Target, a bacterial DUF1805 domain-containing protein: MACDAYEIPTPNASLLAIRAGSGMLACGYLKIETAEKLGDALAIVTGVGDFEQMLEKPVAAASSAAAALGVRVGMSGREALICMK

Starting nanobody, numbered sequentially along the chain: QLQLVETGGGLVKPGGSLRLSCVVSGFPVEEYIMAWVRQAPGKELEWVSSIIELIGRIYYEDSVKGRFTISTDNAKNTLYLQMSSLKPEDTAVYYCARSLSSRDIRAIEHWGQGTQVTVSS

Predicted complex (target, then binder):
């Protein structure tokens, strides 16, 4: 079961997100605080310019709903996606 | 212990077809970036195709587009390269690889030992 990957070019970077079945892995453009208010499972990776980097970079932040699915700060984006599938 | 084992190479005439297989142990192919890379006699390594099954992305080098198809069988933990409309310039050793990048061969973490494909009259 594949996740859905989305890219929106911005003037100086890209807004990147990968939607899993139960949550989402996203770049630093998205805010954990918003996910907390909504009850969404969200994990953030920073310093990414493409989806390959998102899979390898460590999670920098995770919402409470993501943590309930097993997401932890420091795990790879790949591991976070697997938790939220 | 990670292992990538390629099979399916051989001698084929121009216009023919071959399917390469790479049986993987030690990690699930659907969770990593998997690639095929080739080296023709006397030439540098050339990236051919990559698949990122986890996010449903597939990439091909321009000269093989429409002729080669990369795929996985997750139950068998196997990566495939279906090659058709083969040309003499496709003659090379083909390597299965796990990579950190879809196109940069310098980012390959693990290599198979390779399988020879020869396209000749």
């Amino acid at each position: 079961m594949a996740c859905d990957a989305y890219e929106i070019p911005t003037p100086n970077a890209s807004l990147l997100a990968i939607r899993a079945g139960s949550g989402m892995l996203a770049c630093g453009y998205l805010k954990i605080e918003t996910a907390e208010k909504l009850g969404d499972a969200l994990a953030i990776v920073t310093g990414v310019g493409d989806f390959e980097q998102m899979l390898e970079k460590p999670v920098a932040a995770a919402s409470s709903a993501a943590a309930a699915l097993g997401v932890r700060v420091g795990m790879s984006g790949r591991e976070a996606l697997i938790c939220m599938k | 212990q990670l292992q990538l084992v390629e099979t399916g190479g051989g001698l084929v005439k121009p216009g023919g077809s071959l399917r390469l297989s790479c049986v993987v142990s030690g990690f699930p192919v659907e969770e990593y970036i998997m690639a095929w890379v080739r080296q023709a006699p006397g030439k540098e390594l050339e990236w051919v195709s990559s698949i990122i099954e986890l996010i449903g992305r597939i990439y091909y080098e321009d000269s093989v587009k429409g002729r080669f198809t990369i795929s996985t069988d997750n139950a068998k933990n196997t990566l495939y390269l279906q090659m058709s409309s083969l040309k003499p310039e496709d003659t090379a050793v083909y390597y299965c690889a796990r990579s950190l990048s879809s196109r940069d061969i310098r980012a390959i973490e693990h290599w198979g030992q390779g399988t020879q494909v020869t396209v000749s009259s």

All structures were computed, and every binding outcome was inferred from them rather than measured.

## Round 1

The I52->R/L54->E/R57->Y swaps in CDR2 severely compromised predicted affinity for the target. In the starting baseline, binder I52 lay against target E52, binder L54 shared a backbone hydrogen bond with target C3, and binder R57 contacted target F51 and hydrogen-bonded to the target A5 backbone. The variant could not be placed reliably, and no single swap could be blamed.

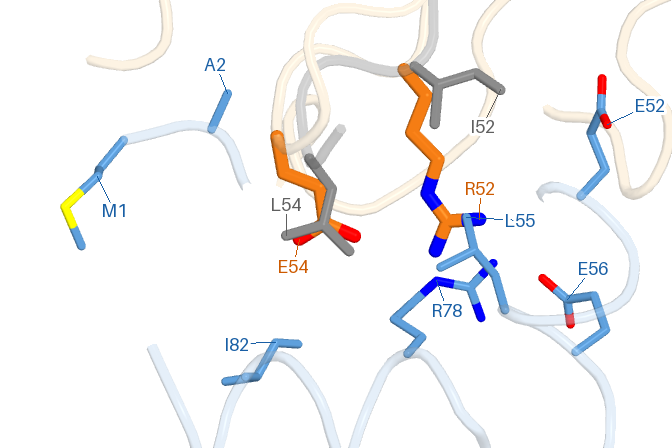
I52->R and L54->E overlaid on the earlier pose near target A2, E52, L55 and R78, with old side chains gray, new ones orange and target residues blue. Throughout, dashed lines are the polar contacts of just the one model drawn; some don't hold up in repeat predictions, and the text doesn't count them.

## Round 2

The predicted affinity of the Y32->Q/L54->Y/S102->Y variant came out far behind the baseline. Binder Y32 had rested on target R78, and binder S102 had hydrogen-bonded to target E52. With all three CDRs altered, no dependable binding mode emerged, and the effects could not be separated.

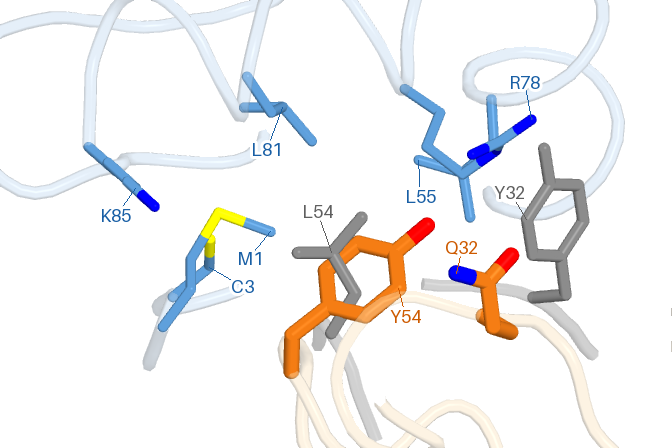
L54->Y and Y32->Q near target C3, L55, R78 and L81.

## Round 3

Y32->F/R57->S/S101->Y seemed to diminish modelled affinity. Binder F32 still met target R78, and binder Y101 lay against target E52 and Q53, where serine had only grazed E52. Binder S57, however, lost arginine's contacts with target A5 and F51, a plausible but unisolated cost.

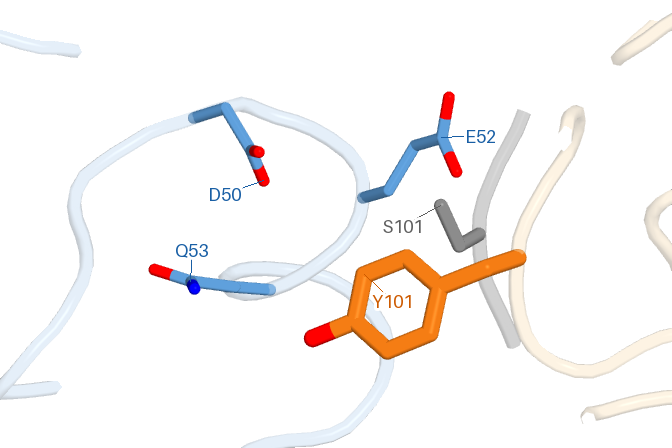
S101->Y beside target D50, E52 and Q53.

## Round 4

Variant I55->V behaved in prediction as a severely compromised binder. In CDR2, I55 had nestled against target I18 and F51. Valine is just one carbon smaller, yet the complex became uncertain, suggesting that this hydrophobic patch needs isoleucine's full reach.

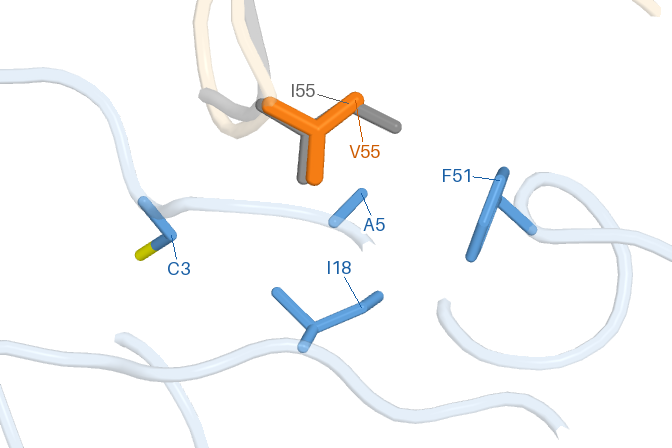
I55->V overlaid on the earlier pose near target A5, I18 and F51.

## Round 5

The R57->M swap sharply reduced predicted affinity and left the binder's placement unresolved. Methionine retains a long, flexible chain but lacks the flat, charged guanidinium group. Hydrophobic length alone was apparently a poor substitute for arginine beside target F51 and A5.

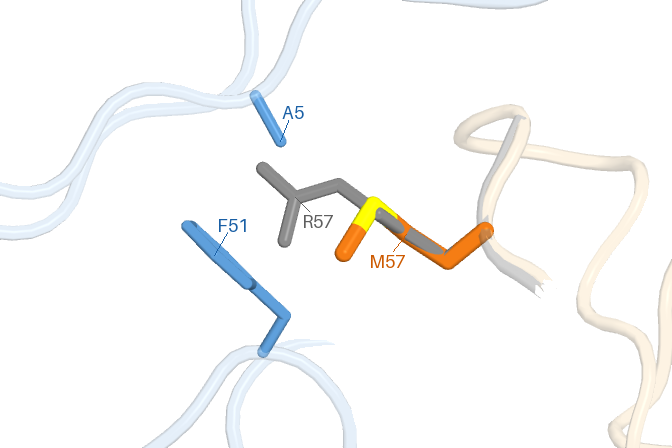
R57->M overlaid on the earlier pose beside target A5 and F51.

## Round 6

Set against the baseline, the computed affinity of the S102->R variant fell far behind. The CDR3 serine had hydrogen-bonded to target E52. Arginine could in principle pair with that carboxylate, but no credible complex formed, perhaps because the longer side chain did not fit.

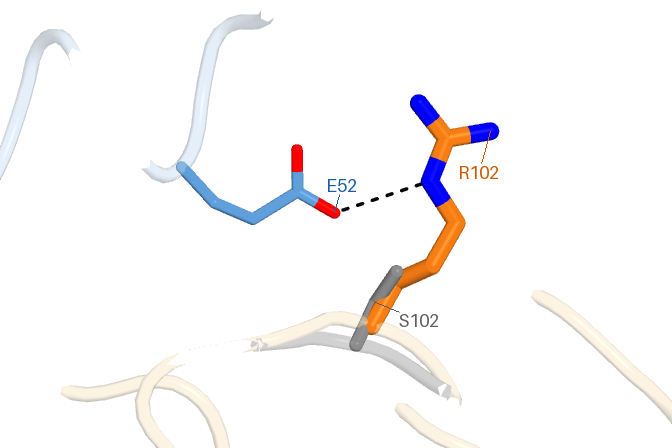
S102->R beside target E52.

## Round 7

E31->D seemed to leave predicted affinity intact. This CDR1 residue kept its backbone hydrogen bond to target R78 and its contact with target I82, while binder D31 and E30 each gained a salt bridge to target K85. Such pairs may barely repay the cost of shedding water. The swap was not carried forward.

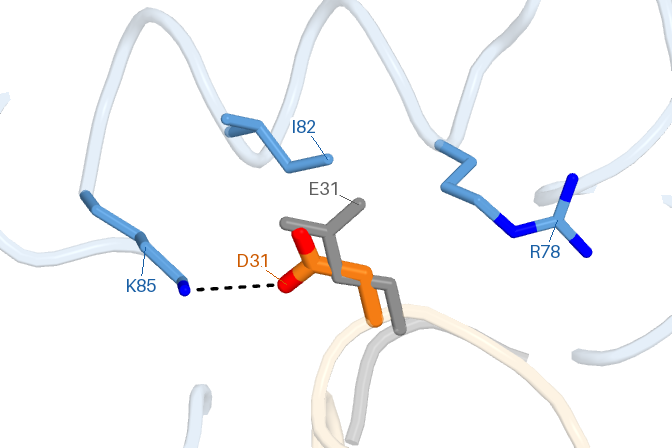
E31->D near target R78, I82 and K85.

## Round 8

Variant S102->N was modelled as a much poorer binder, without a trustworthy orientation on the target. Asparagine can also donate hydrogen bonds, so polarity alone seemed insufficient. The link to target E52 probably depended on serine's small size and hydroxyl geometry.

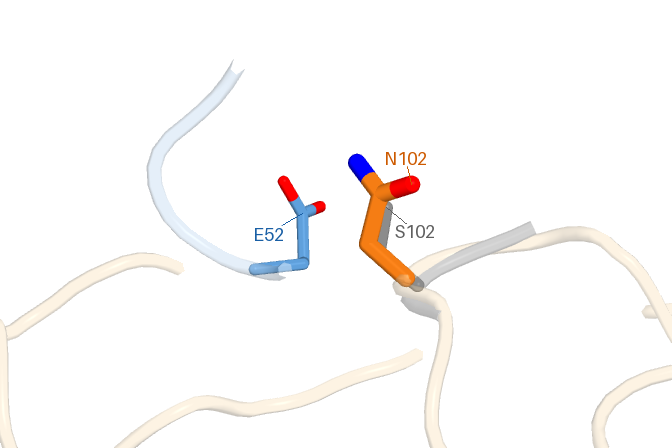
S102->N overlaid on the earlier pose beside target E52.

## Round 9

The E31->D/L54->F/I55->V swaps greatly compromised expected affinity, and no contacts could be assigned reliably. Alone, D31 had been neutral and V55 very damaging. Shortening the binder side chain facing target I18 and F51 could therefore explain the loss, leaving the effect of binder F54 unknown.

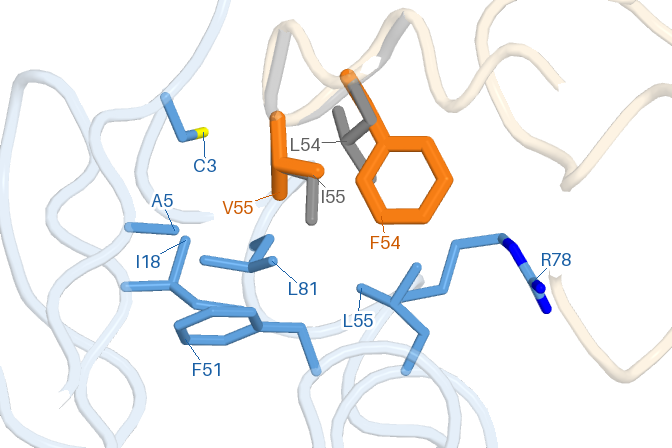
I55->V and L54->F overlaid on the earlier pose near target C3, I18, F51 and L81.

## Round 10

The predicted affinity of the I52->S/L54->I/R106->K variant trailed the baseline by a wide margin, and its placement was uncertain. Binder R106 had made no persistent target contact, so suspicion fell on CDR2. Serine offers less surface to target E52, and a beta-branched isoleucine might disturb backbone pairing with target C3, but neither was tested alone.

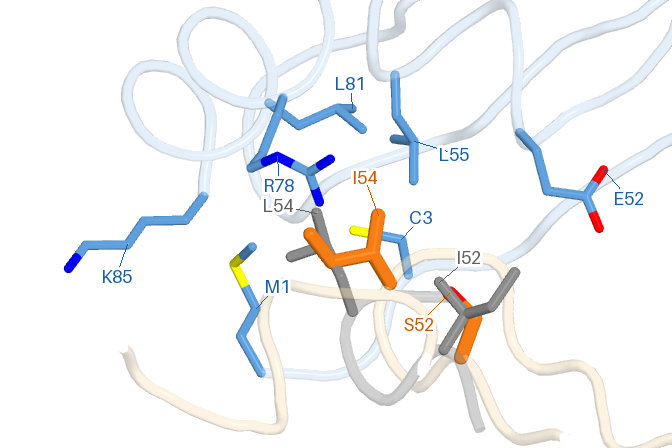
L54->I and I52->S near target C3, E52, L55 and L81.

## Round 11

Y32->W/E53->Q/L100->V seemed to enhance predicted affinity, and the variant became the baseline. Each position kept its partner: binder W32 lay on target R78, binder Q53 brushed target A2, and binder V100 met target E56. Elsewhere, binder S101 gained a hydrogen bond to target E52, while binder R57 lost its bond to the target A5 backbone. Tryptophan's broader ring may suit arginine, but the gain could be credited only to the set.

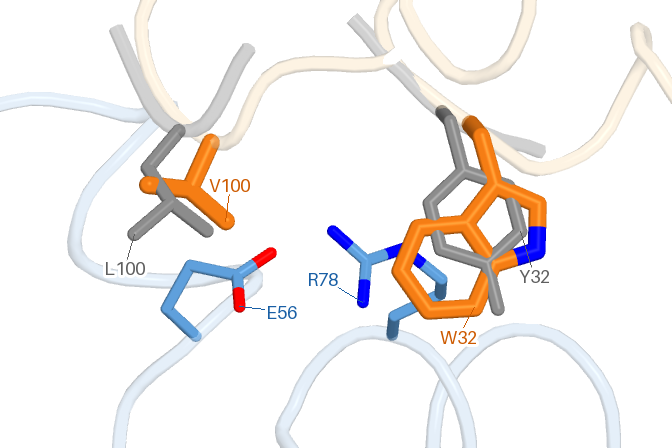
L100->V and Y32->W beside target E56 and R78.

## Round 12

Variant V100->N behaved in prediction as a weaker binder than the new baseline. Both side chains rested against target E56, so the contacts did not explain the decline. A nonpolar residue may fit better against the aliphatic part of that glutamate.

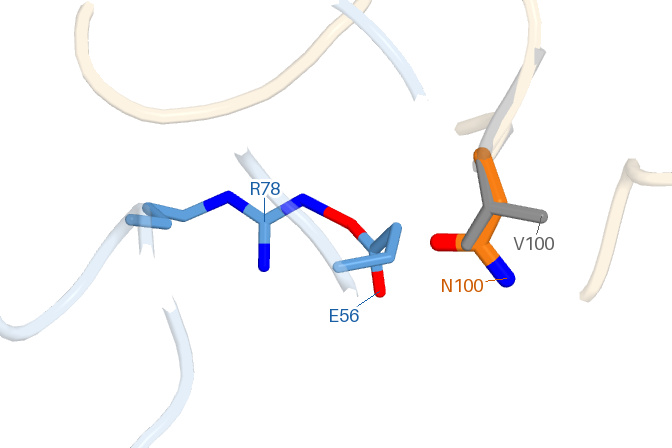
V100->N near target E56 and R78.

## Round 13

The W32->A swap severely compromised computed affinity. Alanine no longer reached target R78, and the binder shifted: its I33, I55 and V100 lost contact with target E52, A5 and E56, respectively. A salt bridge from binder E31 to target K85 and contacts from binder L54 to target M1 and R78 appeared but did not compensate. The ring probably helped position the whole interface.

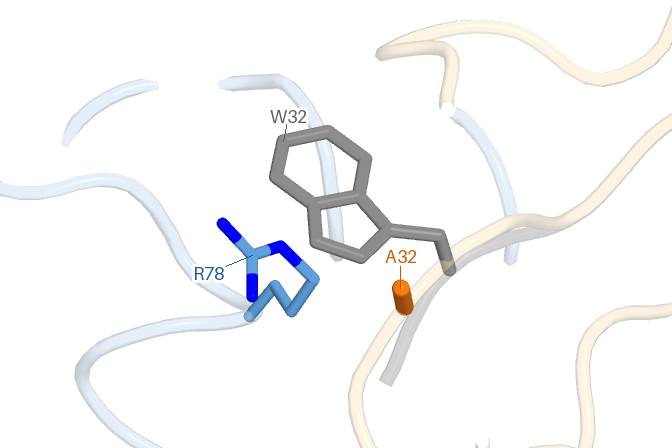
W32->A beside target R78.

## Round 14

The predicted affinity of the E31->Y variant came out ahead of the baseline, and the swap was kept. Tyrosine preserved the backbone hydrogen bond to target R78 and the contact with target I82, while binder L54 newly met target L81. An aromatic ring plausibly suits this hydrophobic stretch of helix better than a carboxylate does.

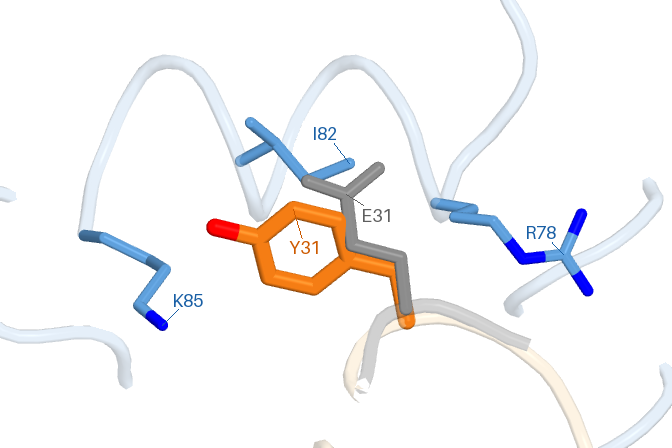
E31->Y near target R78, I82 and K85.

## Round 15

Y31->M seemed to diminish modelled affinity greatly. Methionine kept both the backbone bond to target R78 and the contact with target I82, leaving no evident cause among the contacts. Tyrosine's rigid ring or its hydroxyl may supply something that hydrophobicity alone does not.

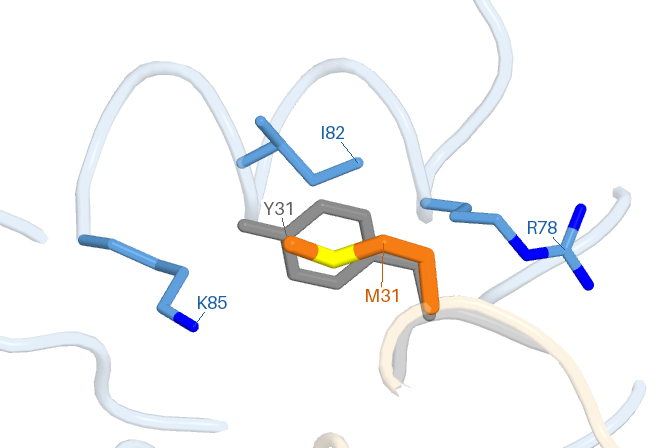
Y31->M near target R78, I82 and K85.

## Round 16

Variant S101->R behaved as an improved binder in prediction and became the baseline. Serine had offered a hydrogen bond to target E52, whereas arginine lay along E52 and formed salt bridges with both it and target D50. A long cationic side chain in CDR3 appeared well matched to this acidic patch.

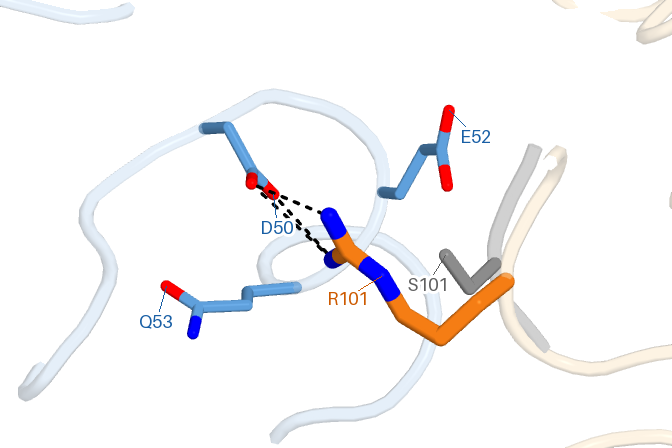
S101->R beside target D50, E52 and Q53.

## Round 17

The R101->W swap compromised predicted affinity. Tryptophan spread over target E52, Q53 and E56 but gave up the salt bridges. Binder L54 also lost its backbone bond to target C3 and exchanged contact with target L81 for target L55. Bulk apparently could not replace complementary charge, although the CDR2 changes may have contributed.

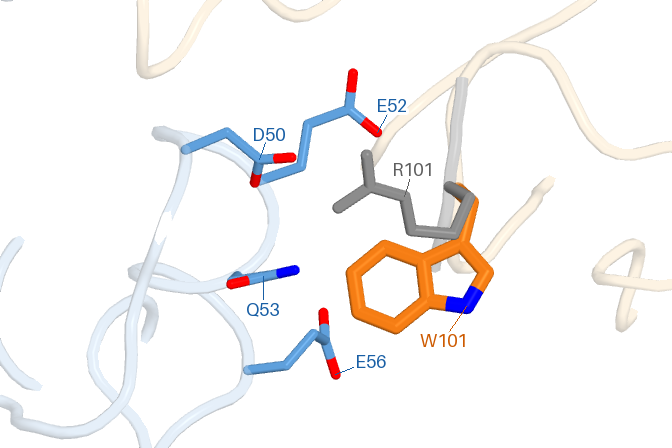
R101->W beside target D50, E52, Q53 and E56.

## Round 18

The computed affinity of the W32->E variant came out behind the baseline. Despite its opposite charge, glutamate only skimmed target R78, against which tryptophan had rested. This arginine seemed better served by a broad aromatic face, which permits cation-pi interaction, than by an acidic partner.

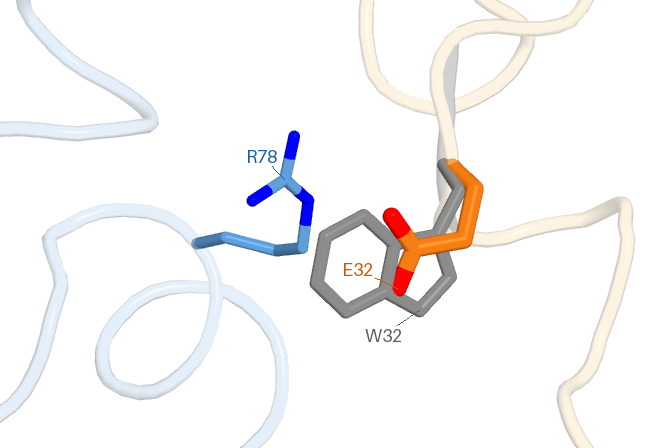
W32->E beside target R78.

## Round 19

Y31->F/I52->S/R101->S seemed to diminish predicted affinity drastically. In this baseline, binder Y31 also touched and hydrogen-bonded to target K85; phenylalanine kept only the links to target R78 and I82. Binder S52 left target E52 and merely grazed target L55, while binder S101 lacked the salt bridges.

Elsewhere, binder L54 and S102 lost their backbone bonds to target C3 and E52, respectively, and binder I55 traded target I18 for E52. New contacts from binder I33 and L54 to target L55 did not offset these losses, which could not be assigned to one swap.

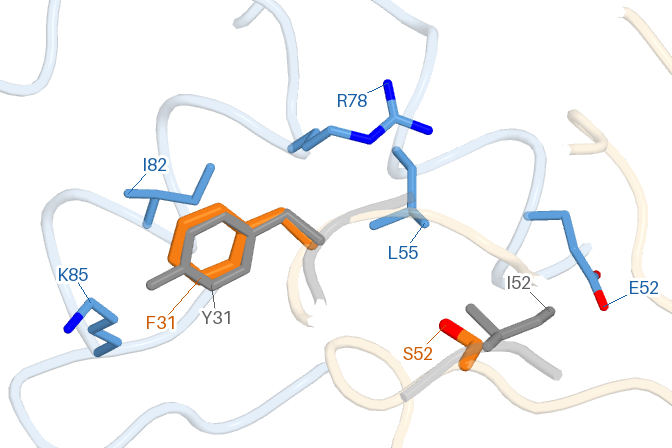
Y31->F and I52->S near target E52, L55, R78, I82 and K85.

## Final design

The best design was the round 16 variant, carrying E31->Y/Y32->W/E53->Q/L100->V/S101->R. It was predicted to bind far better than the start, with a confidently modelled interface.

Final sequence: QLQLVETGGGLVKPGGSLRLSCVVSGFPVEYWIMAWVRQAPGKELEWVSSIIQLIGRIYYEDSVKGRFTISTDNAKNTLYLQMSSLKPEDTAVYYCARSVRSRDIRAIEHWGQGTQVTVSS

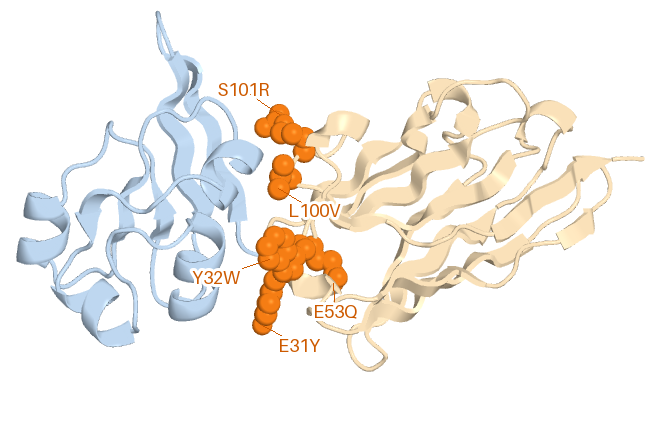
The whole final complex, with the target pale blue, the binder pale orange and side chains that differ from the start as orange spheres.

In CDR1, the predictions favored aromatic residues: tyrosine at 31, against target I82 and K85 with its backbone bonded to target R78, and tryptophan at 32, against R78 itself. In CDR2, they favored retaining I55 against target A5, I18 and F51, and R57 against F51. Binder L54 paired with the target C3 backbone and touched target L81, while binder I33 and I52 contacted target E52. Preferences at these three binder positions were less certain, since 52 and 54 changed only in combinations and 33 never changed.

In CDR3, the predictions favored nonpolar valine at 100 against target E56, arginine at 101 bridging target D50 and E52, and a small serine at 102 hydrogen-bonded to E52. They argued against methionine at binder 31 or 57, alanine or glutamate at 32, shortening I55, asparagine at 100, trading charge for bulk at 101, and enlarging S102.